Interviewer: How does the starting nanobody sit on its target, a bacterial DNA-binding protein?

The target: MKTHTSLRQRFGARVRQLRKEKTDLSQEAFADKVGFARSYFGRVETGKANPSLDAIQTIAEGLGVEVSALFEDDD

The starting design: EVQLVESGGGLVQPGGSLRLSCAASGFSIGDYIYIGWVRRAPGKGEELVARINPAKGRTYYADSVKGRFTISADISKNTAYLQMNSLRVEDTAVYYCARGFVATDDVSLYDIWGQGTLVTVSS

Modelled complex:
């Protein structure tokens, strides 16, 4: 029941964490860099979007990380 | 509706103890999430003092509270706790619990916050 929402929230939080760690870019500047609409990327980071595998790959490339890093936790 | 509600704050003398509770509703703390305790003292910014992933039992403490504070969770009651021992005047703050989805000290990555409970440590 909640699994899709929870995964989107975990993924979005991880993307935001890595953007802040790996880049100096704001949410909007990162969206511009990788070619996403700013509102779409905002929804990705807040867990309100369901990004495709292609979108996930684009995010990883923009962050300079492997796709697997988007699904890890630093604890 | 997703909610966090803190309780257990109050006035205590230096060296005393308090136990704060953070009751969650609208989601299970047993999911892979973090519950954090953040304090805001006058003249200071927000400080994450402890966090727990109840599903994994993993905990983290800020250096300022290590050895004095213990975070715990009871998944069956959907509640997290902060046991605060050896309290100091410097621990005086409003204490908030907050939900996050990654292991982090960055309070902007916590999406749901309680209303806060005041802890005053004074002679």
């Amino acid at each position: 029941m909640k699994t899709h929402t929870s995964l989107r929230q975990r993924f979005g939080a991880r993307v935001r964490q890595l953007r802040k760690e790996k880049t100096d870019l704001s949410q909007e500047a990162f969206a511009d860099k990788v070619g996403f609409a700013r509102s779409y990327f905002g929804r990705v980071e807040t867990g309100k979007a369901n990004p495709s595998l292609d979108a996930i790959q684009t995010i990883a490339e923009g962050l300079g990380v492997e796709v697997s890093a988007l699904f890890e936790d630093d604890d | 509706e997703v909610q966090l509600v803190e309780s257990g704050g109050g006035l205590v003398q230096p060296g005393g103890s308090l136990r704060l509770s953070c009751a969650a509703s609208g989601f299970s703390i047993g999911d892979y999430i973090y519950i954090g305790w953040v304090r805001r003292a006058p003249g200071k910014g927000e400080e994450l003092v402890a966090r727990i992933n109840p599903a994994k039992g993993r905990t983290y403490y800020a250096d300022s509270v290590k050895g004095r504070f213990t975070i715990s969770a009871d998944i069956s009651k959907n509640t997290a706790y902060l046991q605060m021992n050896s309290l100091r005047v410097e621990d005086t703050a409003v204490y908030y619990c907050a939900r996050g989805f990654v292991a982090t000290d960055d309070v902007s990555l916590y999406d749901i916050w309680g209303q806060g409970t005041l802890v005053t440590v004074s002679s």

Designer: The structures are predictions, and every binding outcome is computed from them, not measured. In the binder's CDR1 loop, Asp31 forms a salt bridge with target Lys2, Tyr32 lies against Arg10 and hydrogen-bonds to Asp73, and Tyr34 hydrogen-bonds to Asp73 and Asp75. Arg58 in CDR2 also pairs with target Asp75.

In CDR3, Phe101, Val102 and Leu109 cover a target helix from Gln9 to Gln17, while the Ala103 backbone bonds to target Gln17 and Asp73. Binder Asp106 and Ser108 hold target Lys20. Each round mutates the best binder so far, called the reference.

Interviewer: Should I prioritize Asp106Phe when choosing binders to make?

Designer: No, predicted binding falls sharply. Asp106 forms a salt bridge with target Lys20, which an uncharged ring cannot do, and the variant has no reliable placement on the target. Lost charge, added bulk or both may be responsible.

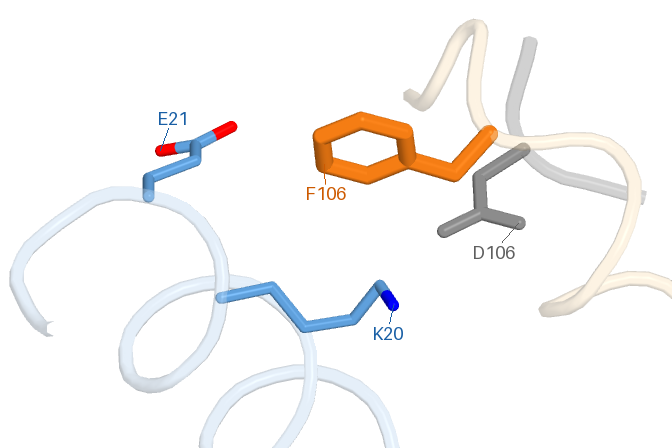
Asp106Phe, with the old side chain gray, the new one orange, and target Lys20 and Glu21 blue. Only one of the repeated predictions is pictured each time, with dashes for its possible hydrogen bonds; some don't hold up in repeat predictions, and the text doesn't count them.

Interviewer: Is Gly26Gln + Tyr34Arg + Phe101Leu bad news for binding?

Designer: No, good news: predicted binding rises, and this becomes the reference. Gln26 gains backbone hydrogen bonds to target Thr3. Arg34 replaces tyrosine's hydrogen bonds with salt bridges to target Asp73 and Asp75, a plausible match for that acidic tail. Leu101 keeps target Gln9 and trades Arg10 for Ala13. The mutations arrive together, so none gets sole credit.

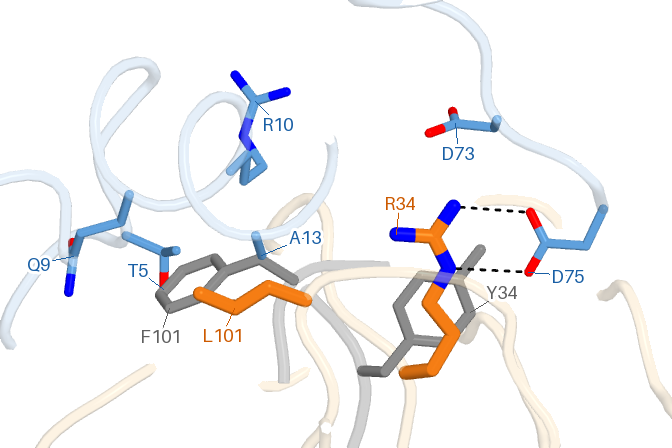
Phe101Leu and Tyr34Arg with target Gln9, Arg10, Ala13, Asp73 and Asp75.

Interviewer: Is Asp31Asn likely to strengthen binding?

Designer: No, it is predicted to be neutral, so Asp31 stays. Its hydrogen bonds, now to target His4 and the Thr5 backbone, give way to packing against His4. Binder Asn53 gains a hydrogen bond to target Asp75, which may compensate.

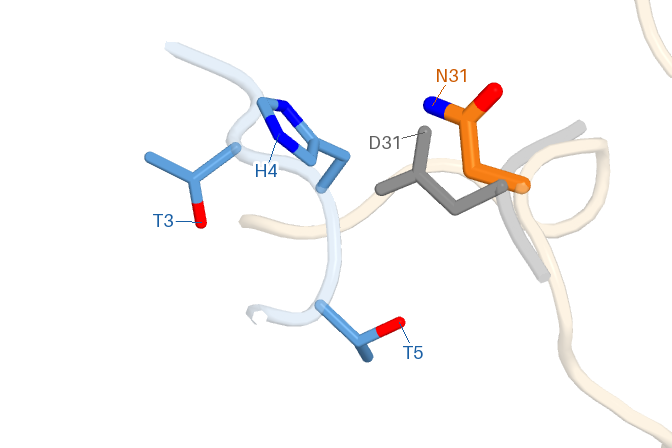
Asp31Asn beside target Thr3, His4 and Thr5.

Interviewer: Is Arg34Pro + Leu101Val + Thr104Tyr better than the reference, worse, or the same?

Designer: Far worse in the prediction, with no trustworthy bound arrangement. Proline cannot keep Arg34's salt bridges to the target's tail, valine has less reach toward target Gln9 and Ala13, and tyrosine adds bulk where Thr104 only grazes target Gln17. Any of these could contribute.

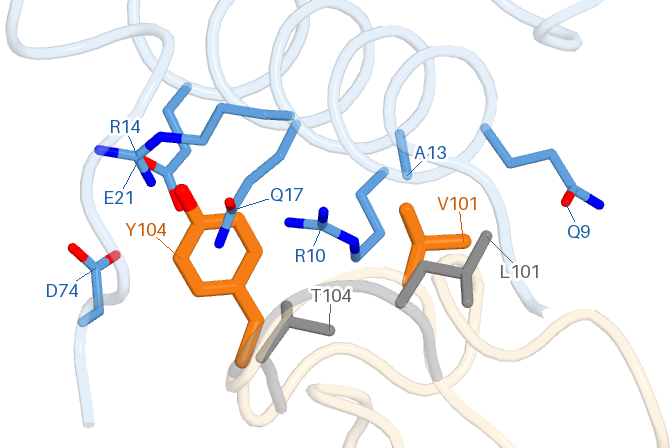
Thr104Tyr and Leu101Val laid onto the reference pose, near target Gln9, Ala13 and Gln17.

Interviewer: Would Tyr32Glu + Arg58Tyr + Leu101Glu + Asp106Glu disrupt binding?

Designer: Yes, severe disruption is predicted, and no dependable complex emerges. The set removes the ring against target Arg10 and the positive charge by target Asp75, puts a charge into the helix packing, and lengthens the partner of target Lys20. Their effects cannot be separated.

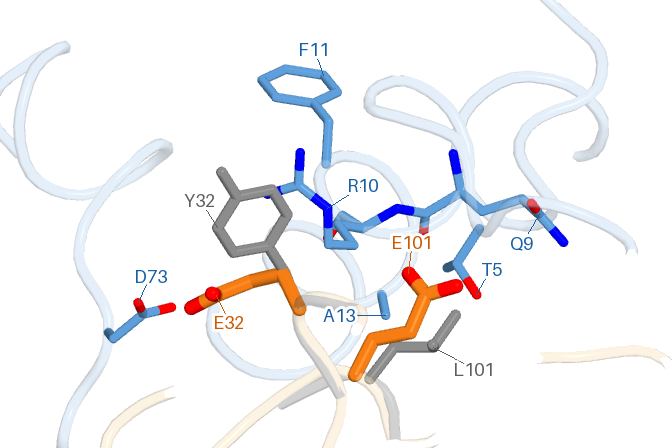
Leu101Glu and Tyr32Glu overlaid on the reference pose, near target Gln9, Arg10 and Ala13.

Interviewer: Is binding lower or higher after Gln26Gly + Ser28Asn + Ala103Ser?

Designer: Lower, as modelled. Gly26 loses the backbone bonds to target Thr3, while position 28 stays peripheral. Ser103 still bonds to target Gln17, but exchanges packing against Asp74 and Asp75 for a hydrogen bond to Asp75. Binder Val102 also leaves target Arg14. The new contacts apparently fail to cover these losses.

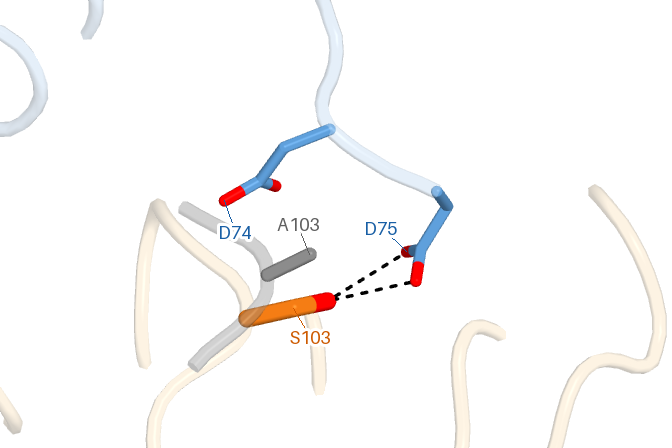
Ala103Ser beside target Asp74 and Asp75.

Interviewer: Does Asp31Tyr + Tyr32Glu + Val102Leu deserve priority?

Designer: No, computed binding drops steeply. Glu32 gains a salt bridge to target Arg10 and Leu102 keeps valine's partners, but Tyr31 gives up the hydrogen bonds to target His4 and Thr5. Backbone bonds from binder Gln26 to target Thr3 and binder Ala103 to target Gln17 also go, suggesting that the larger side chains shift the fit.

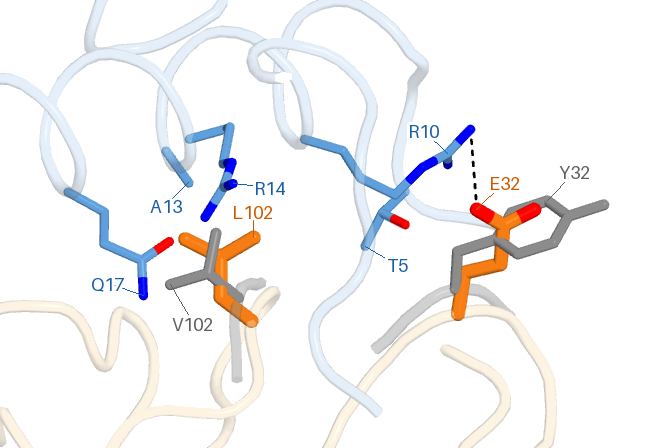
Val102Leu and Tyr32Glu with target Arg10, Ala13, Arg14 and Gln17.

Interviewer: Frankly, is Asp106Gly bad news?

Designer: Yes, predicted binding suffers greatly. The salt bridge to target Lys20 disappears, as does binder Ser108's hydrogen bond to that lysine. Since both tiny glycine and bulky phenylalanine fare badly here, the missing carboxylate is the likeliest common cause.

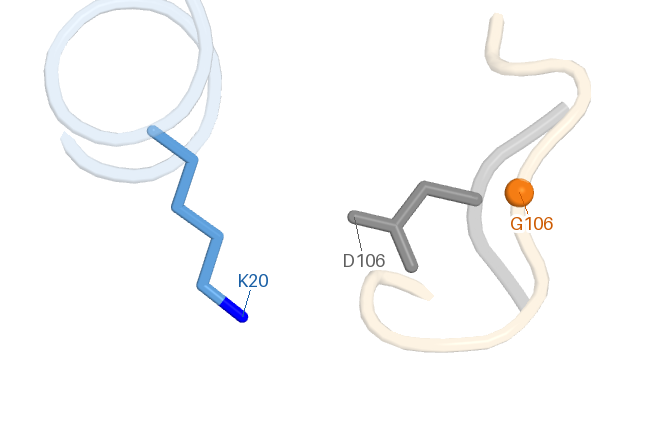
Asp106Gly beside target Lys20.

Interviewer: Is Leu109His likely to tighten binding?

Designer: No, it is expected to weaken it. Histidine keeps leucine's contacts with target Arg16 and Gln17 and also reaches Lys20, but binder Asp106 loses its salt bridge there. The ring may be displacing a more valuable interaction than it supplies.

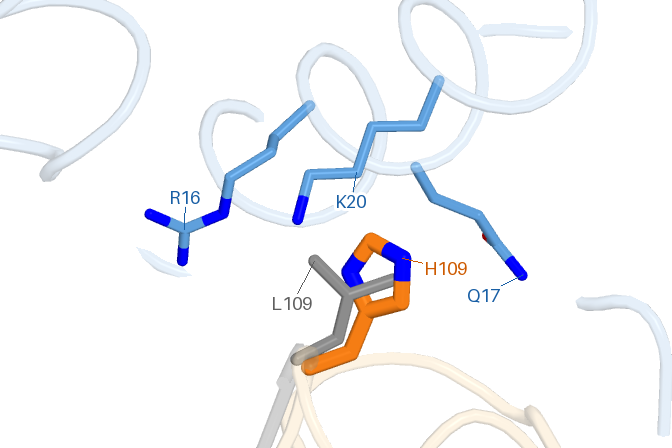
Leu109His with target Arg16, Gln17 and Lys20.

Interviewer: How does Asp31Gly + Arg58Trp + Asp106Glu compare with the reference?

Designer: It is predicted to be far worse, and its position on the target is uncertain. Glycine removes the side chain bonding to target His4 and Thr5, and tryptophan puts a large neutral ring by target Asp75. Glu106 keeps its charge but may be too long for target Lys20, although this round does not isolate that.

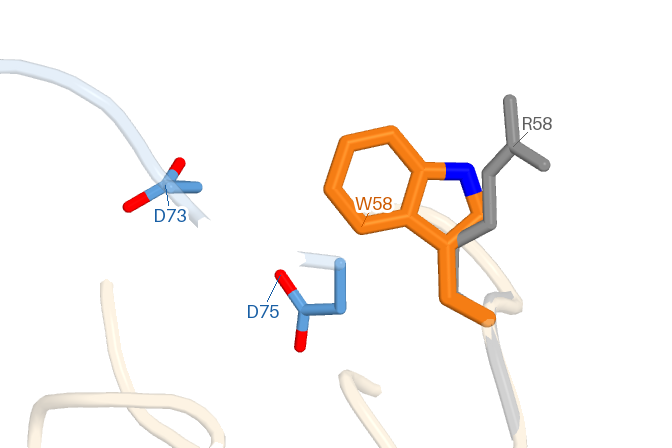
Arg58Trp laid onto the reference pose, beside target Asp73 and Asp75.

Interviewer: Would Tyr32His disrupt binding?

Designer: No, it enhances predicted binding and joins the reference. The smaller ring rests against target Arg10 as tyrosine does, and binder Asn53 gains a hydrogen bond to target Asp75. That bond also appears in variants that do not improve, so the contacts do not fully explain the gain.

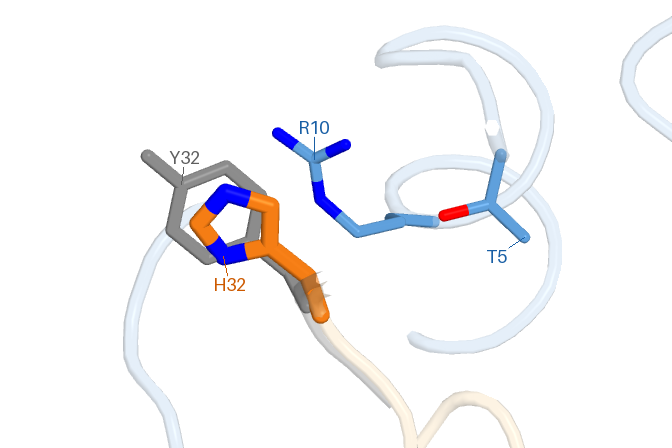
Tyr32His beside target Thr5 and Arg10.

Interviewer: Does binding go down or up with Lys56Ile + Ala103Val + Leu109Ile?

Designer: Far down, by prediction, with no convincing placement. Ile56 cannot keep Lys56's salt bridge to target Asp73. Valine may crowd the spot where Ala103 meets the target's tail, and isoleucine's different branching may fit poorly against target Arg16 and Gln17.

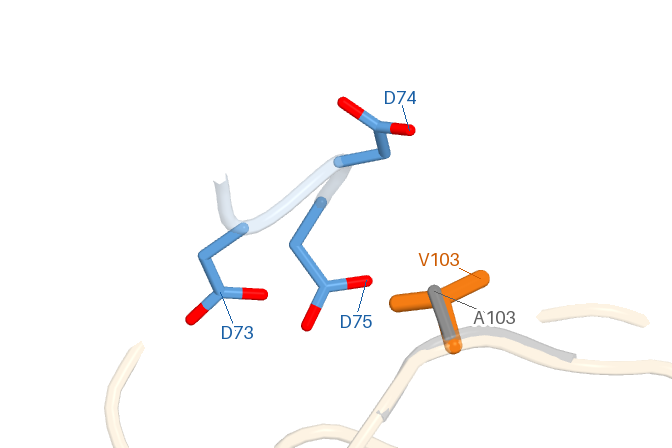
Ala103Val with target Asp73, Asp74 and Asp75.

Interviewer: Should I put Phe27Leu + Arg99Asn + Leu101Tyr + Thr104Gln high on my list?

Designer: No, expected binding falls a long way, and the complex cannot be modelled reliably. Binder positions 27, 99 and 104 only skim the target in the reference, whereas Leu101 nestles against target Thr5, Gln9 and Ala13. Tyrosine may fit poorly there, but the other mutations could also reshape the loops.

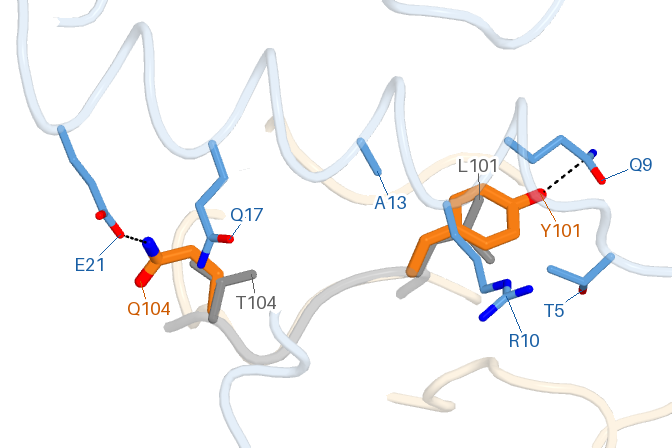
Leu101Tyr and Thr104Gln near target Thr5, Gln9, Ala13 and Gln17.

Interviewer: Is Gln26Gly + His32Tyr + Ile33Asn + Arg34Tyr bad news for binding?

Designer: Yes, modelled binding suffers badly. Gly26 loses the backbone bonds to target Thr3, Tyr32 stays against target Arg10, and Asn33 loses a faint contact with target Thr5. Tyr34 still touches target Asp73 and Asp75 but cannot form salt bridges, which may be part of the cost.

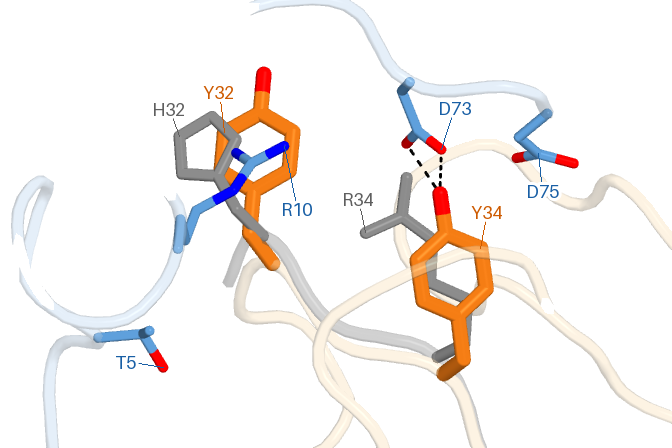
Arg34Tyr and His32Tyr with target Thr5, Arg10, Asp73 and Asp75.

Interviewer: With Gln26 kept, is His32Tyr + Ile33Asn + Arg34Tyr likely to strengthen binding?

Designer: No, it is predicted to weaken it greatly, so the drop does not require Gly26. The salt bridges from position 34 again vanish, and binder Ala103 loses contact with target Asp74. Undoing His32 probably contributes, and making position 33 polar may too.

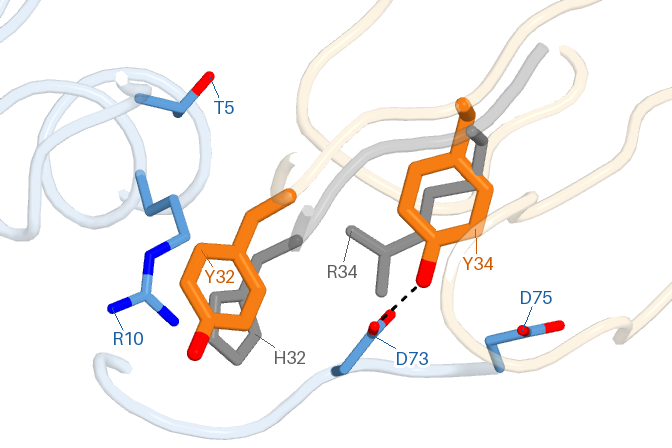
Arg34Tyr and His32Tyr in this variant, near target Arg10, Asp73 and Asp75.

Interviewer: Is Ser28Pro + Asp31Gly + Ile33Val better, worse, or the same?

Designer: About the same in the prediction, so the reference stands. Pro28 gains packing against target Met1 and His4, Gly31 loses the hydrogen bonds to target His4 and Thr5, and Val33 brushes Thr5 as isoleucine does. Gain and loss may cancel, or neither may matter much.

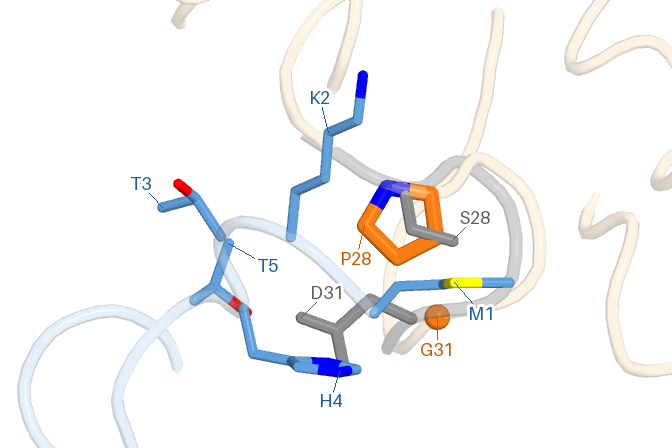
Ser28Pro and Asp31Gly beside target Met1 through Thr5.

Interviewer: Would Arg58Lys + Gly100Ala + Asp105Thr + Ser108Asp disrupt binding?

Designer: No, computed binding improves, and this becomes the reference. Asp108 turns serine's hydrogen bond with target Lys20 into a salt bridge, and binder Leu109 now leans on that lysine too. Lys58 stays against target Asp75, while Ala100 and Thr105 make no lasting contact. The added charge pair is a plausible cause, though not an isolated one.

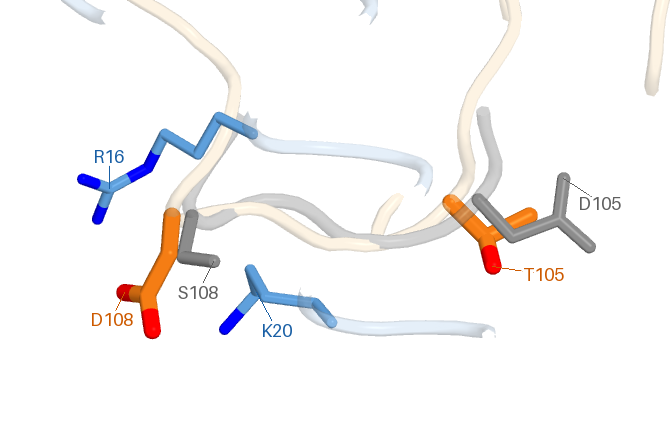
Ser108Asp and Asp105Thr with target Arg16 and Lys20.

Interviewer: Is binding lower or higher after Val107Pro?

Designer: Neither; predicted binding is essentially unchanged, and Val107 stays. Neither side chain engages the target consistently. Binder Asp108 picks up a salt bridge with target Arg16, without evident benefit.

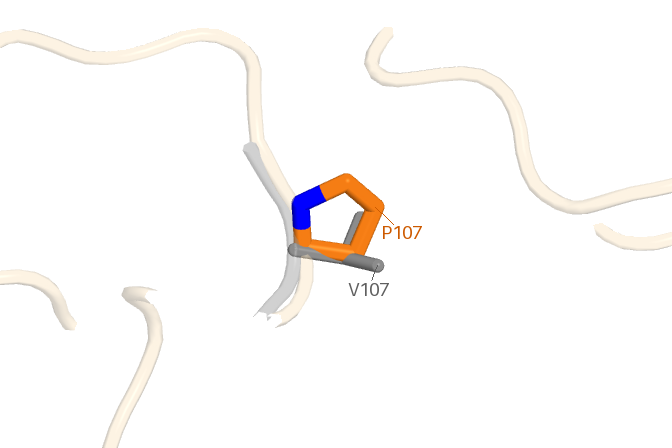
Val107Pro, with no target residue near enough to draw.

Interviewer: Should I prioritize Ile33Val + Lys58Asn + Arg99Lys?

Designer: Yes, predicted binding rises, and these mutations are kept. Val33 still grazes target Thr5, Asn58 still rests against target Asp75, and Lys99 loses a marginal contact with Thr5. Binder Asp31 gains a backbone hydrogen bond to target Thr5, while binder Asn53 loses packing against Asp75. These small shifts do not clearly explain the improvement.

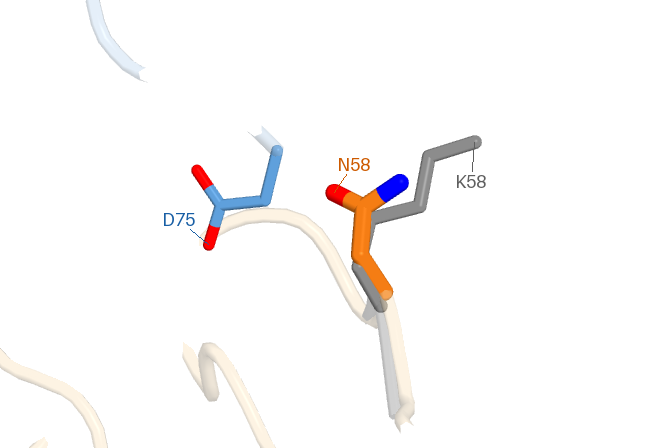
Lys58Asn beside target Asp75.

Interviewer: Which design comes out best overall?

Designer: That one, with a confidently modelled interface and far better predicted binding than the start. It carries Gly26Gln + Tyr32His + Ile33Val + Tyr34Arg + Arg58Asn + Arg99Lys + Gly100Ala + Phe101Leu + Asp105Thr + Ser108Asp.

Its sequence: EVQLVESGGGLVQPGGSLRLSCAASQFSIGDHVRIGWVRRAPGKGEELVARINPAKGNTYYADSVKGRFTISADISKNTAYLQMNSLRVEDTAVYYCAKALVATTDVDLYDIWGQGTLVTVSS

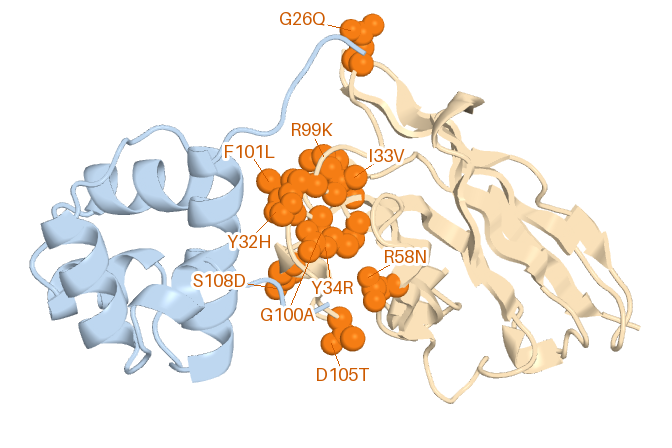
The whole final complex, target pale blue and binder pale orange, with side chains that differ from the start as orange spheres.

Interviewer: What does this target want from a binder?

Designer: The predictions favor matched charges around a compact nonpolar patch. Target Lys20 wants short acidic partners: binder Asp106, which has the clearest support, and probably Asp108. The target's Asp73 and Asp75 suit positive or polar partners, here Arg34, Lys56 and Asn53. Binder Leu101, Val102 and Leu109 cover the target helix, with small Ala103 between helix and tail. Histidine is favored over tyrosine at binder position 32, against target Arg10. Binder Gln26 and Asp31 hydrogen-bond to the target's N-terminal loop, though position 31 tolerates change.

The predictions argue against removing the acid at binder position 106 or putting histidine at 109. Less certainly, because the evidence comes from combined mutations, they also disfavor losing Arg34, enlarging Ala103, and placing charged or polar side chains at 101.